Biochemist: The target is a YraN family protein from Senegalimassilia, possibly a single domain of it: MVGIDTQHEAEGIAARFLTRHGYEIIARRWRCPSGTADIIARDSEELVFAGVAASRKAHPAARPVDSEKRARLESVAAAFTSRYDAECIPFRFDVVSVVIYDGSDRAMIRHHINALG

The starting nanobody is: EVQLVESGGGLVQPGGSLRLSCAASGGTSSTNIMGWFRQAPGKEREFVAAINTLNGNTAYADSVKGRFTISADNSKNTAYLQMNSLKPEDTAVYYCAKRTSFFTYDWGQGTLVTVSS

Predicted structure:
Amino acid sequence: MVGIDTQHEAEGIAARFLTRHGYEIIARRWRCPSGTADIIARDSEELVFAGVAASRKAHPAARPVDSEKRARLESVAAAFTSRYDAECIPFRFDVVSVVIYDGSDRAMIRHHINALG
Amino acid sequence: EVQLVESGGGLVQPGGSLRLSCAASGGTSSTNIMGWFRQAPGKEREFVAAINTLNGNTAYADSVKGRFTISADNSKNTAYLQMNSLKPEDTAVYYCAKRTSFFTYDWGQGTLVTVSS
């Protein structure tokens, strides 16, 4: 429900957050026919596909990932790992929730590790 | 559901070798990825090695490259981990894993490897 400018701002905030916490950012807005991965990062020897949930309202709900959204995320991960010969590298899906406050350079960030399981 | 049975663990002196086996049976899997993780006391489970049983591609953790070799025998639905030049820091419970989807593994019960002089 947020606009593209808010989403892209949140993605930048999430990428900087992950970098500060020791992740290496590999790609942003990586696209394939089945969808887009907001952030692809490395956590030590594990690939992390991070979805960014942006909001300008406090307490954005972490929504359960339904079977269709899960299938799309799996397809994007399969495309990435196949293209870069990374199928044997372990990977996971995370969610980074970002609340951006109007008139402030502050954001609230929650990192949900392994959100798909 | 895939059932995984590990074997081959034991006590060995530094510099020694062990071969772990993991027999897979039953279940349905959308991937051909089998691998090994390990967990030392008080530490998180960490990736060791994986193989794509269809095409033979492999990946290894940096800490084991050159010392460990993963292989598979598809006629027996079995993956092997040859561990050479073992060090005390290799002491852990080793878990076989099979990726059942891109974000999900089934796990074996674990086999203990102790490297001590």

Where is the site?

Structural biologist: It spans the target's helix around Glu74, a loop including Glu87 to Pro90, and the strand from Phe91 to Phe93. Numbering runs sequentially along each chain, not by an antibody scheme. All structures and outcomes come from comparing computed models, not from measurements.

Biochemist: Does I51V+T100V compromise binding relative to the start?

Structural biologist: The binder's Ile51, in CDR2, grazes target Cys88, while Thr100 in CDR3 has no stable contact. No, it's a predicted improvement, and becomes the working design. Neither valine adds a contact, but binder Ile33 now rests against Cys88, so the benefit may be indirect.

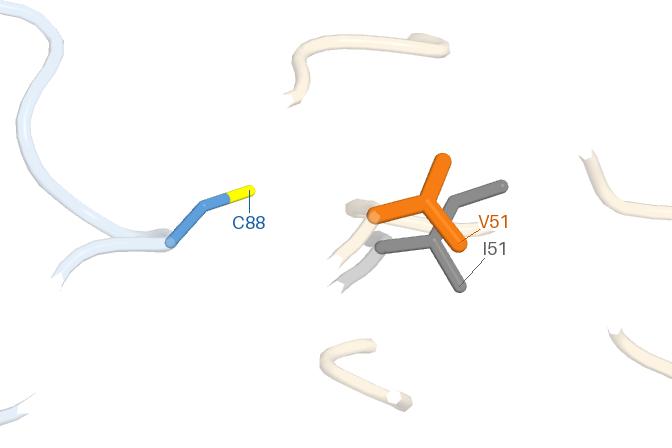
I51V beside Cys88, with the old side chain gray, the new one orange and the target blue. Throughout, dashed lines are the polar contacts of just the one model drawn; only those that persist from model to model count as bonds in the text.

Biochemist: Would V51R+F103W+Y105E hurt how this binder sticks?

Structural biologist: Val51 brushes target Cys88. In CDR3, Tyr105 brushes target Pro90, and Phe103 nestles among the target's Glu74, Ala77, Phe91, Arg92, Phe93 and Leu116. Yes, it's predicted to hurt badly. No reliable binding position emerges. Tryptophan may overfill that largely nonpolar patch, though either new charge could also be responsible.

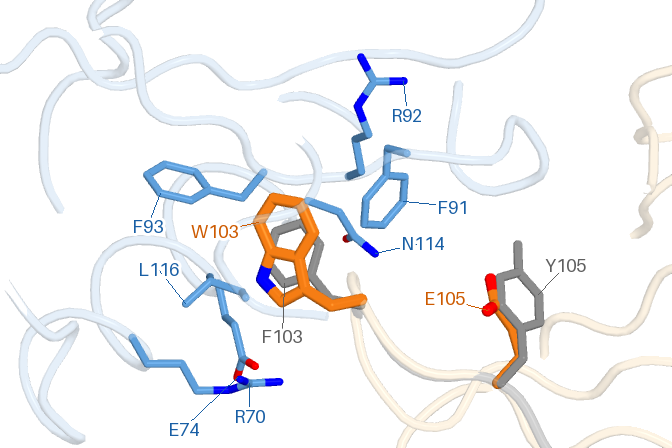
F103W+Y105E with target Glu74, Phe91, Phe93 and Leu116.

Biochemist: Tighter or looser binding after I33Y+N52W?

Structural biologist: Ile33, in CDR1, lies against target Glu87 and Cys88, which CDR2's Asn52 only skims. Much looser, by prediction. The binder's placement becomes uncertain, perhaps because two aromatic rings are too bulky beside that loop.

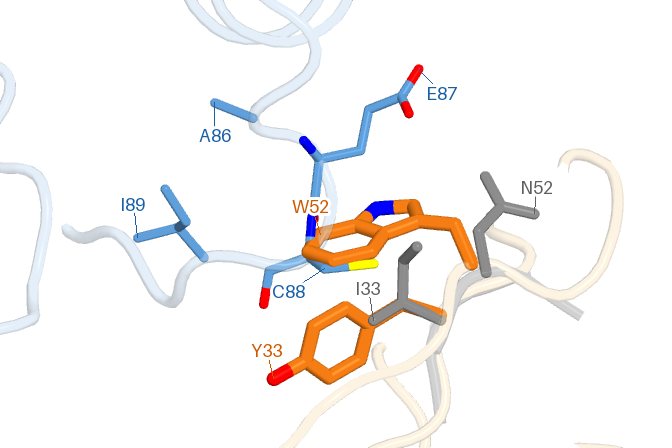
I33Y+N52W beside the target loop from Ala86 to Ile89.

Biochemist: Would ordering R99W give me a better binder than I have now?

Structural biologist: Arg99, in CDR3, hydrogen-bonds to the target backbone at Glu87 and Ile89 and leans on Phe91. No, expect a far worse binder. No convincing complex forms in the model. Arginine can donate hydrogen bonds to several backbone oxygens at once, which a rigid indole probably cannot imitate.

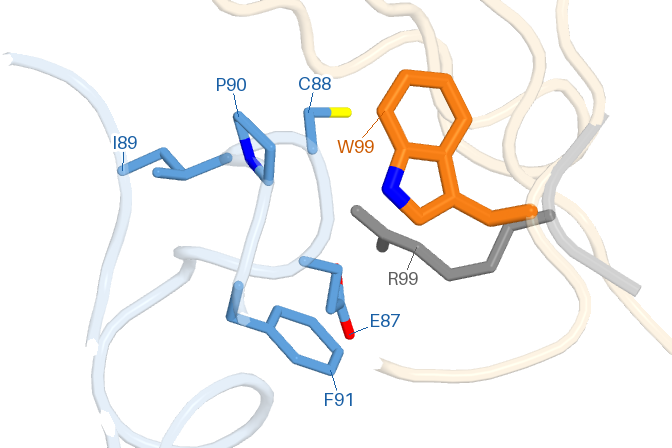
R99W with target Glu87, Ile89 and Phe91.

Biochemist: Is I33L+S101D better, worse or the same as the working design?

Structural biologist: Ile33 contacts target Glu87 and Cys88, and CDR3's Ser101 just reaches target Arg70. Predicted to be much worse. There is no dependable structure to inspect. Aspartate might be repelled by the target's nearby Glu74, or leucine's different branching might fit poorly.

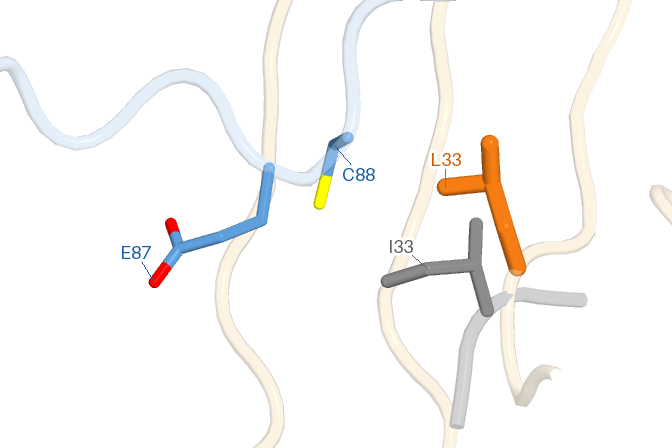
I33L beside target Glu87 and Cys88.

Biochemist: Does R99Y+F103V compromise binding?

Structural biologist: Arg99 holds the target loop's backbone, while Phe103 sits between its helix and strand. Yes, predicted binding suffers severely. The arrangement is left unresolved. Tyrosine likely loses arginine's hydrogen bonds and valine likely underfills the patch, but this round cannot separate them.

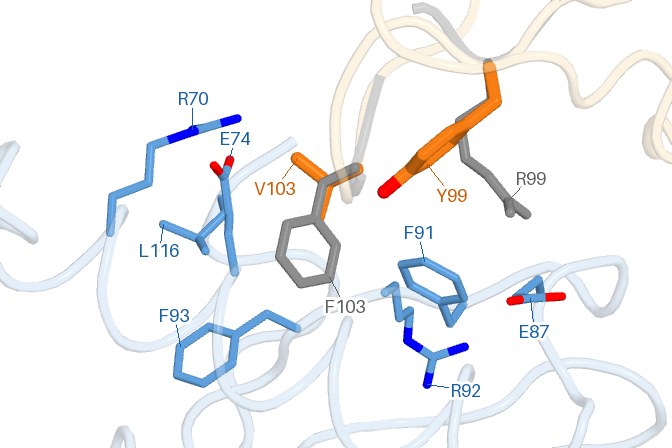
R99Y+F103V with target Glu74, Glu87, Phe91 and Phe93.

Biochemist: Would N52L alone hurt how it sticks?

Structural biologist: Asn52 makes only glancing contact with target Glu87 and Cys88. Yes, it's predicted to hurt greatly. The binder can't be placed with confidence, which such light contacts don't explain. Possibly a polar amide suits the neighboring glutamate far better than a greasy side chain of similar size.

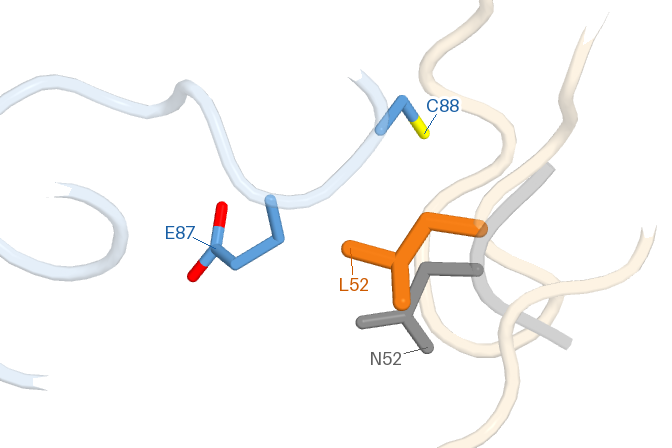
N52L near target Glu87 and Cys88.

Biochemist: Tighter or looser after R99M?

Structural biologist: This again replaces the arginine bonded to the backbone of target Glu87 and Ile89. Far looser, the prediction says, with no trustworthy complex. Methionine is long and flexible but lacks the charge and hydrogen-bond donors, so arginine's polar tip is probably what matters.

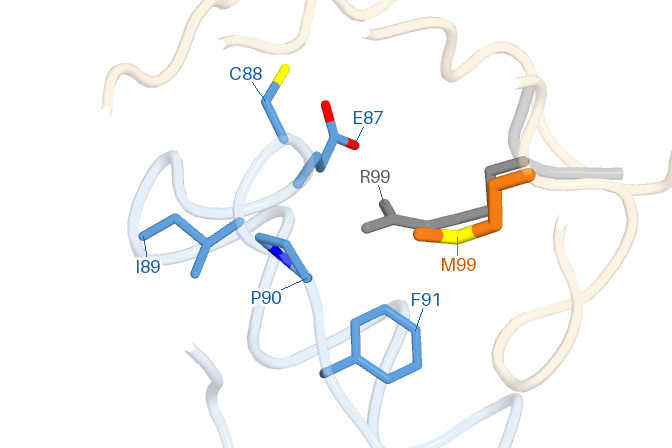
R99M along the target stretch from Glu87 to Phe91.

Biochemist: Would ordering V51P+T104F give me a better binder?

Structural biologist: Val51 lightly touches target Cys88, as CDR3's Thr104 does target Arg70. No, a much worse one is predicted. Its contacts are too uncertain to read. Proline could distort the backbone entering CDR2, or phenylalanine could crowd the interface's edge.

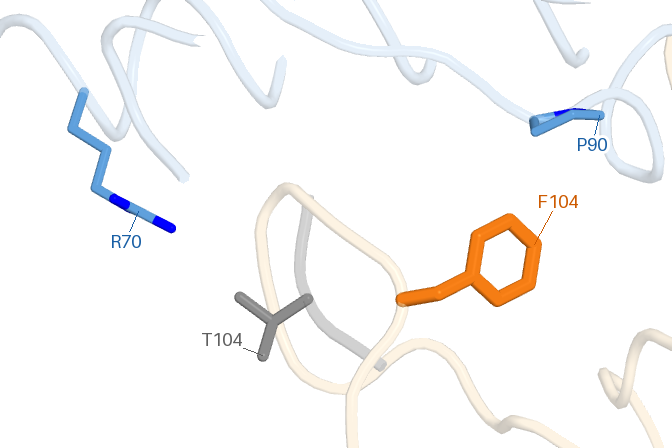
T104F near target Arg70 and Pro90.

Biochemist: Is A50L+Y105L better, worse or the same?

Structural biologist: Ala50, in CDR2, sits against target Cys88, and Tyr105 grazes target Pro90. Worse, by a wide computed margin. The model finds no clear fit. There may be room for little beyond a methyl group against Cys88, although losing the tyrosine could matter too.

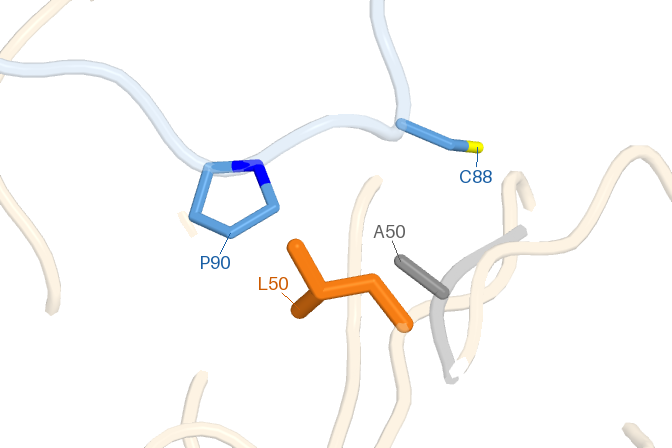
A50L with target Cys88 and Pro90.

Biochemist: Does T58M+R99S+Y105F compromise binding?

Structural biologist: CDR2's Thr58 skims target Cys88, Tyr105 skims target Pro90, and Arg99 bonds to that same loop. Yes, heavily, according to the prediction, which yields no reliable placement. Serine is probably too short to replace arginine, consistent with the other swaps there, though its companions may contribute.

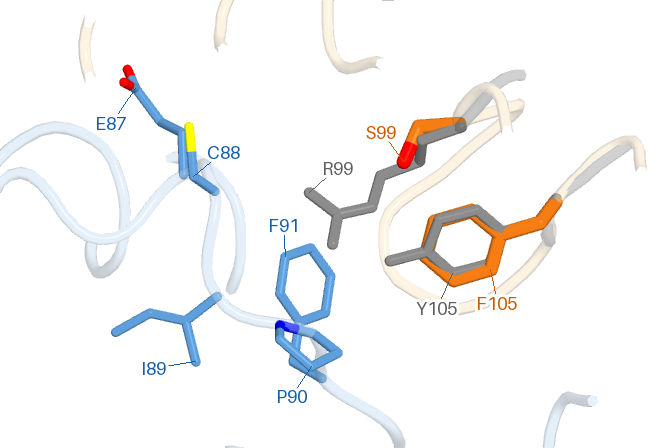
R99S+Y105F with target Glu87, Ile89, Pro90 and Phe91.

Biochemist: Would L54V+F102Y hurt how it sticks?

Structural biologist: Leu54, in CDR2, has no lasting contact, while CDR3's Phe102 lies on target Glu74, Ala78 and Phe91. No, it's predicted to help, actually, and both swaps join the working design. Tyr102 keeps the same partners and Val54 gains none, so the contacts don't explain the improvement.

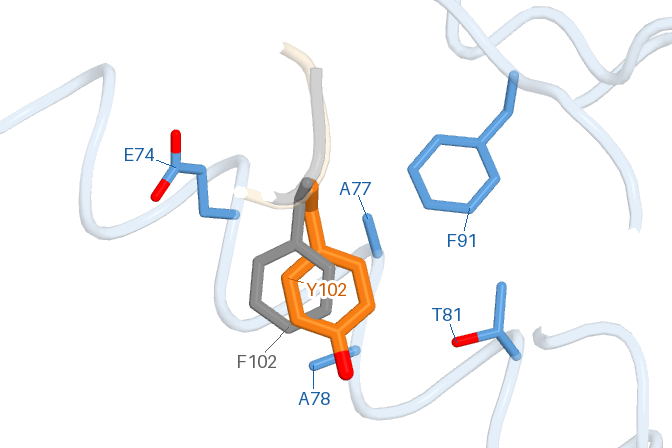
F102Y against target Glu74, Ala78 and Phe91.

Biochemist: Tighter or looser after I33V?

Structural biologist: Ile33 still rests on target Glu87 and Cys88. Tighter in the model, so it carries forward. Val33 keeps only Cys88. Elsewhere, the binder's framework residues Phe47 and Ala61 meet target Glu45, Tyr102 gains a backbone hydrogen bond with target Glu74, and Arg99 stops leaning on target Phe91. Trimming one carbon may let the whole binder settle differently.

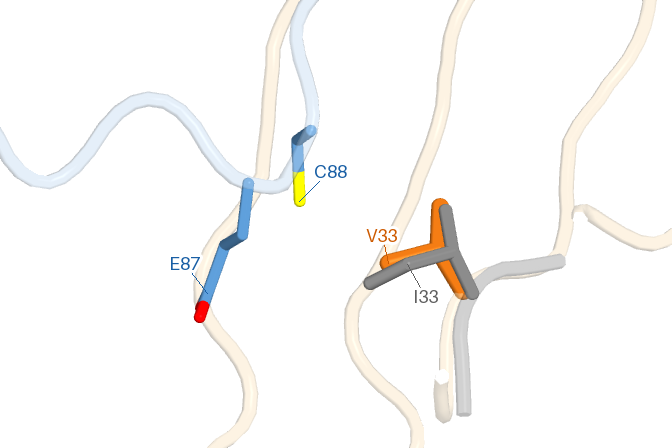
I33V beside target Glu87 and Cys88.

Biochemist: Would ordering N55S+Y102W+T104S give me a better binder?

Structural biologist: CDR2's Asn55 hydrogen-bonds to target Glu87. Tyr102 now covers target Glu74, Ala77, Ala78, Thr81 and Phe91, and Thr104 has no consistent partner. Yes, a better binder is predicted, and all three swaps are kept.

Ser55 retains the Glu87 bond, and Ser104 grazes target Arg70 and Glu74. Trp102 trades packing against Glu74 for Glu87 but keeps its backbone bond to Glu74, and binder Phe103 gains one too. The larger ring plausibly bridges helix and loop, though no swap is isolated here.

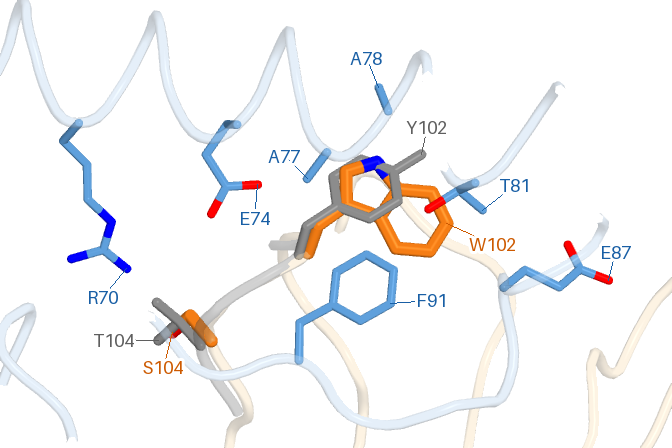
Y102W+T104S with target Arg70, Glu74, Thr81, Glu87 and Phe91.

Biochemist: Is V51W+S104D better, worse or the same?

Structural biologist: Val51 is in faint contact with target Cys88, and Ser104 with target Arg70 and Glu74. Much worse, as computed, with no credible docked arrangement. Tryptophan might disrupt the nanobody's own packing, or aspartate might repel Glu74.

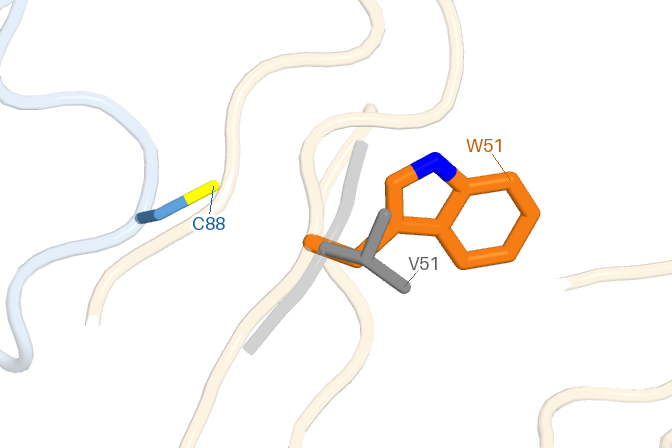
V51W near target Cys88.

Biochemist: Does T31S+S55N+W102F compromise binding?

Structural biologist: Thr31, in CDR1, has no regular contact, Ser55 bonds to target Glu87, and Trp102 spans the target's helix and loop. Yes, predicted binding falls sharply. Ser31 adds nothing and Asn55 keeps the bond, but Phe102 loses target Ala77, Thr81 and Glu87. Binder positions 101 to 103 all lose their hydrogen bonds to target Glu74, and Phe103 leaves target Leu73, although Ala59 picks up target Ile89. The smaller ring is the likeliest cause, but it didn't change alone.

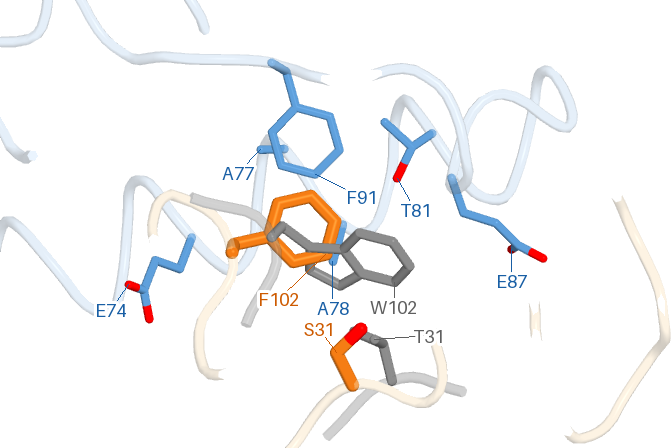
T31S+W102F with target Glu74, Ala77, Thr81 and Glu87.

Biochemist: Would N57R hurt how it sticks?

Structural biologist: Asn57, in CDR2, hydrogen-bonds to target Glu87. No, likely no real effect on predicted binding, so the working design keeps asparagine. Arg57 instead lies against target Asp85 and forms a salt bridge, apparently an even exchange of acidic partners.

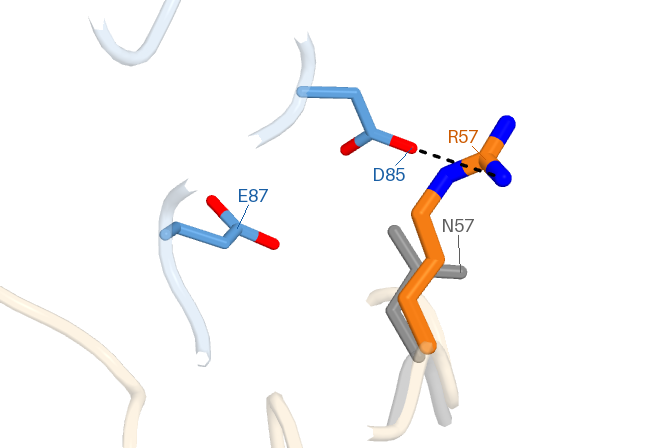
N57R with target Asp85 and Glu87.

Biochemist: Which design is best overall?

Structural biologist: The one carrying I33V+I51V+L54V+N55S+T100V+F102W+T104S. Its interface is confidently modelled, and it is predicted to bind far better than the start: EVQLVESGGGLVQPGGSLRLSCAASGGTSSTNVMGWFRQAPGKEREFVAAVNTVSGNTAYADSVKGRFTISADNSKNTAYLQMNSLKPEDTAVYYCAKRVSWFSYDWGQGTLVTVSS

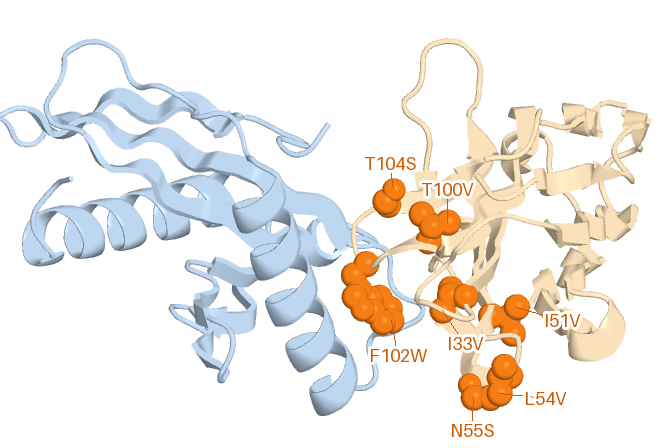
The final complex, target pale blue and binder pale orange, with side chains that differ from the start as orange spheres.

Biochemist: So what does this target want from a binder?

Structural biologist: The predictions favor an aromatic pair in CDR3: Trp102 reaching from the target's helix to its loop, and Phe103 in the nonpolar patch around target Leu73, Phe91 and Phe93. Both, with Ser101, also hydrogen-bond to target Glu74. They favor Arg99 for bonding to the loop's backbone, and every variant lacking it fares far worse.

Around target Cys88, they favor the binder's small Val33, Ala50 and Ala59. Around target Glu87, they favor polar Asn52, Ser55 and Asn57, all hydrogen-bonded to it in the final model, though arginine serves equally at 57. Framework Phe47 adds contact with target Glu45 and Pro90.

The clearest things to avoid are replacing Arg99 and putting leucine at 52. Bulk at binder positions 33, 50 or 51, aspartate near target Glu74, a smaller ring at 102 and resizing Phe103 also look unfavorable, but that evidence comes mostly from combined swaps.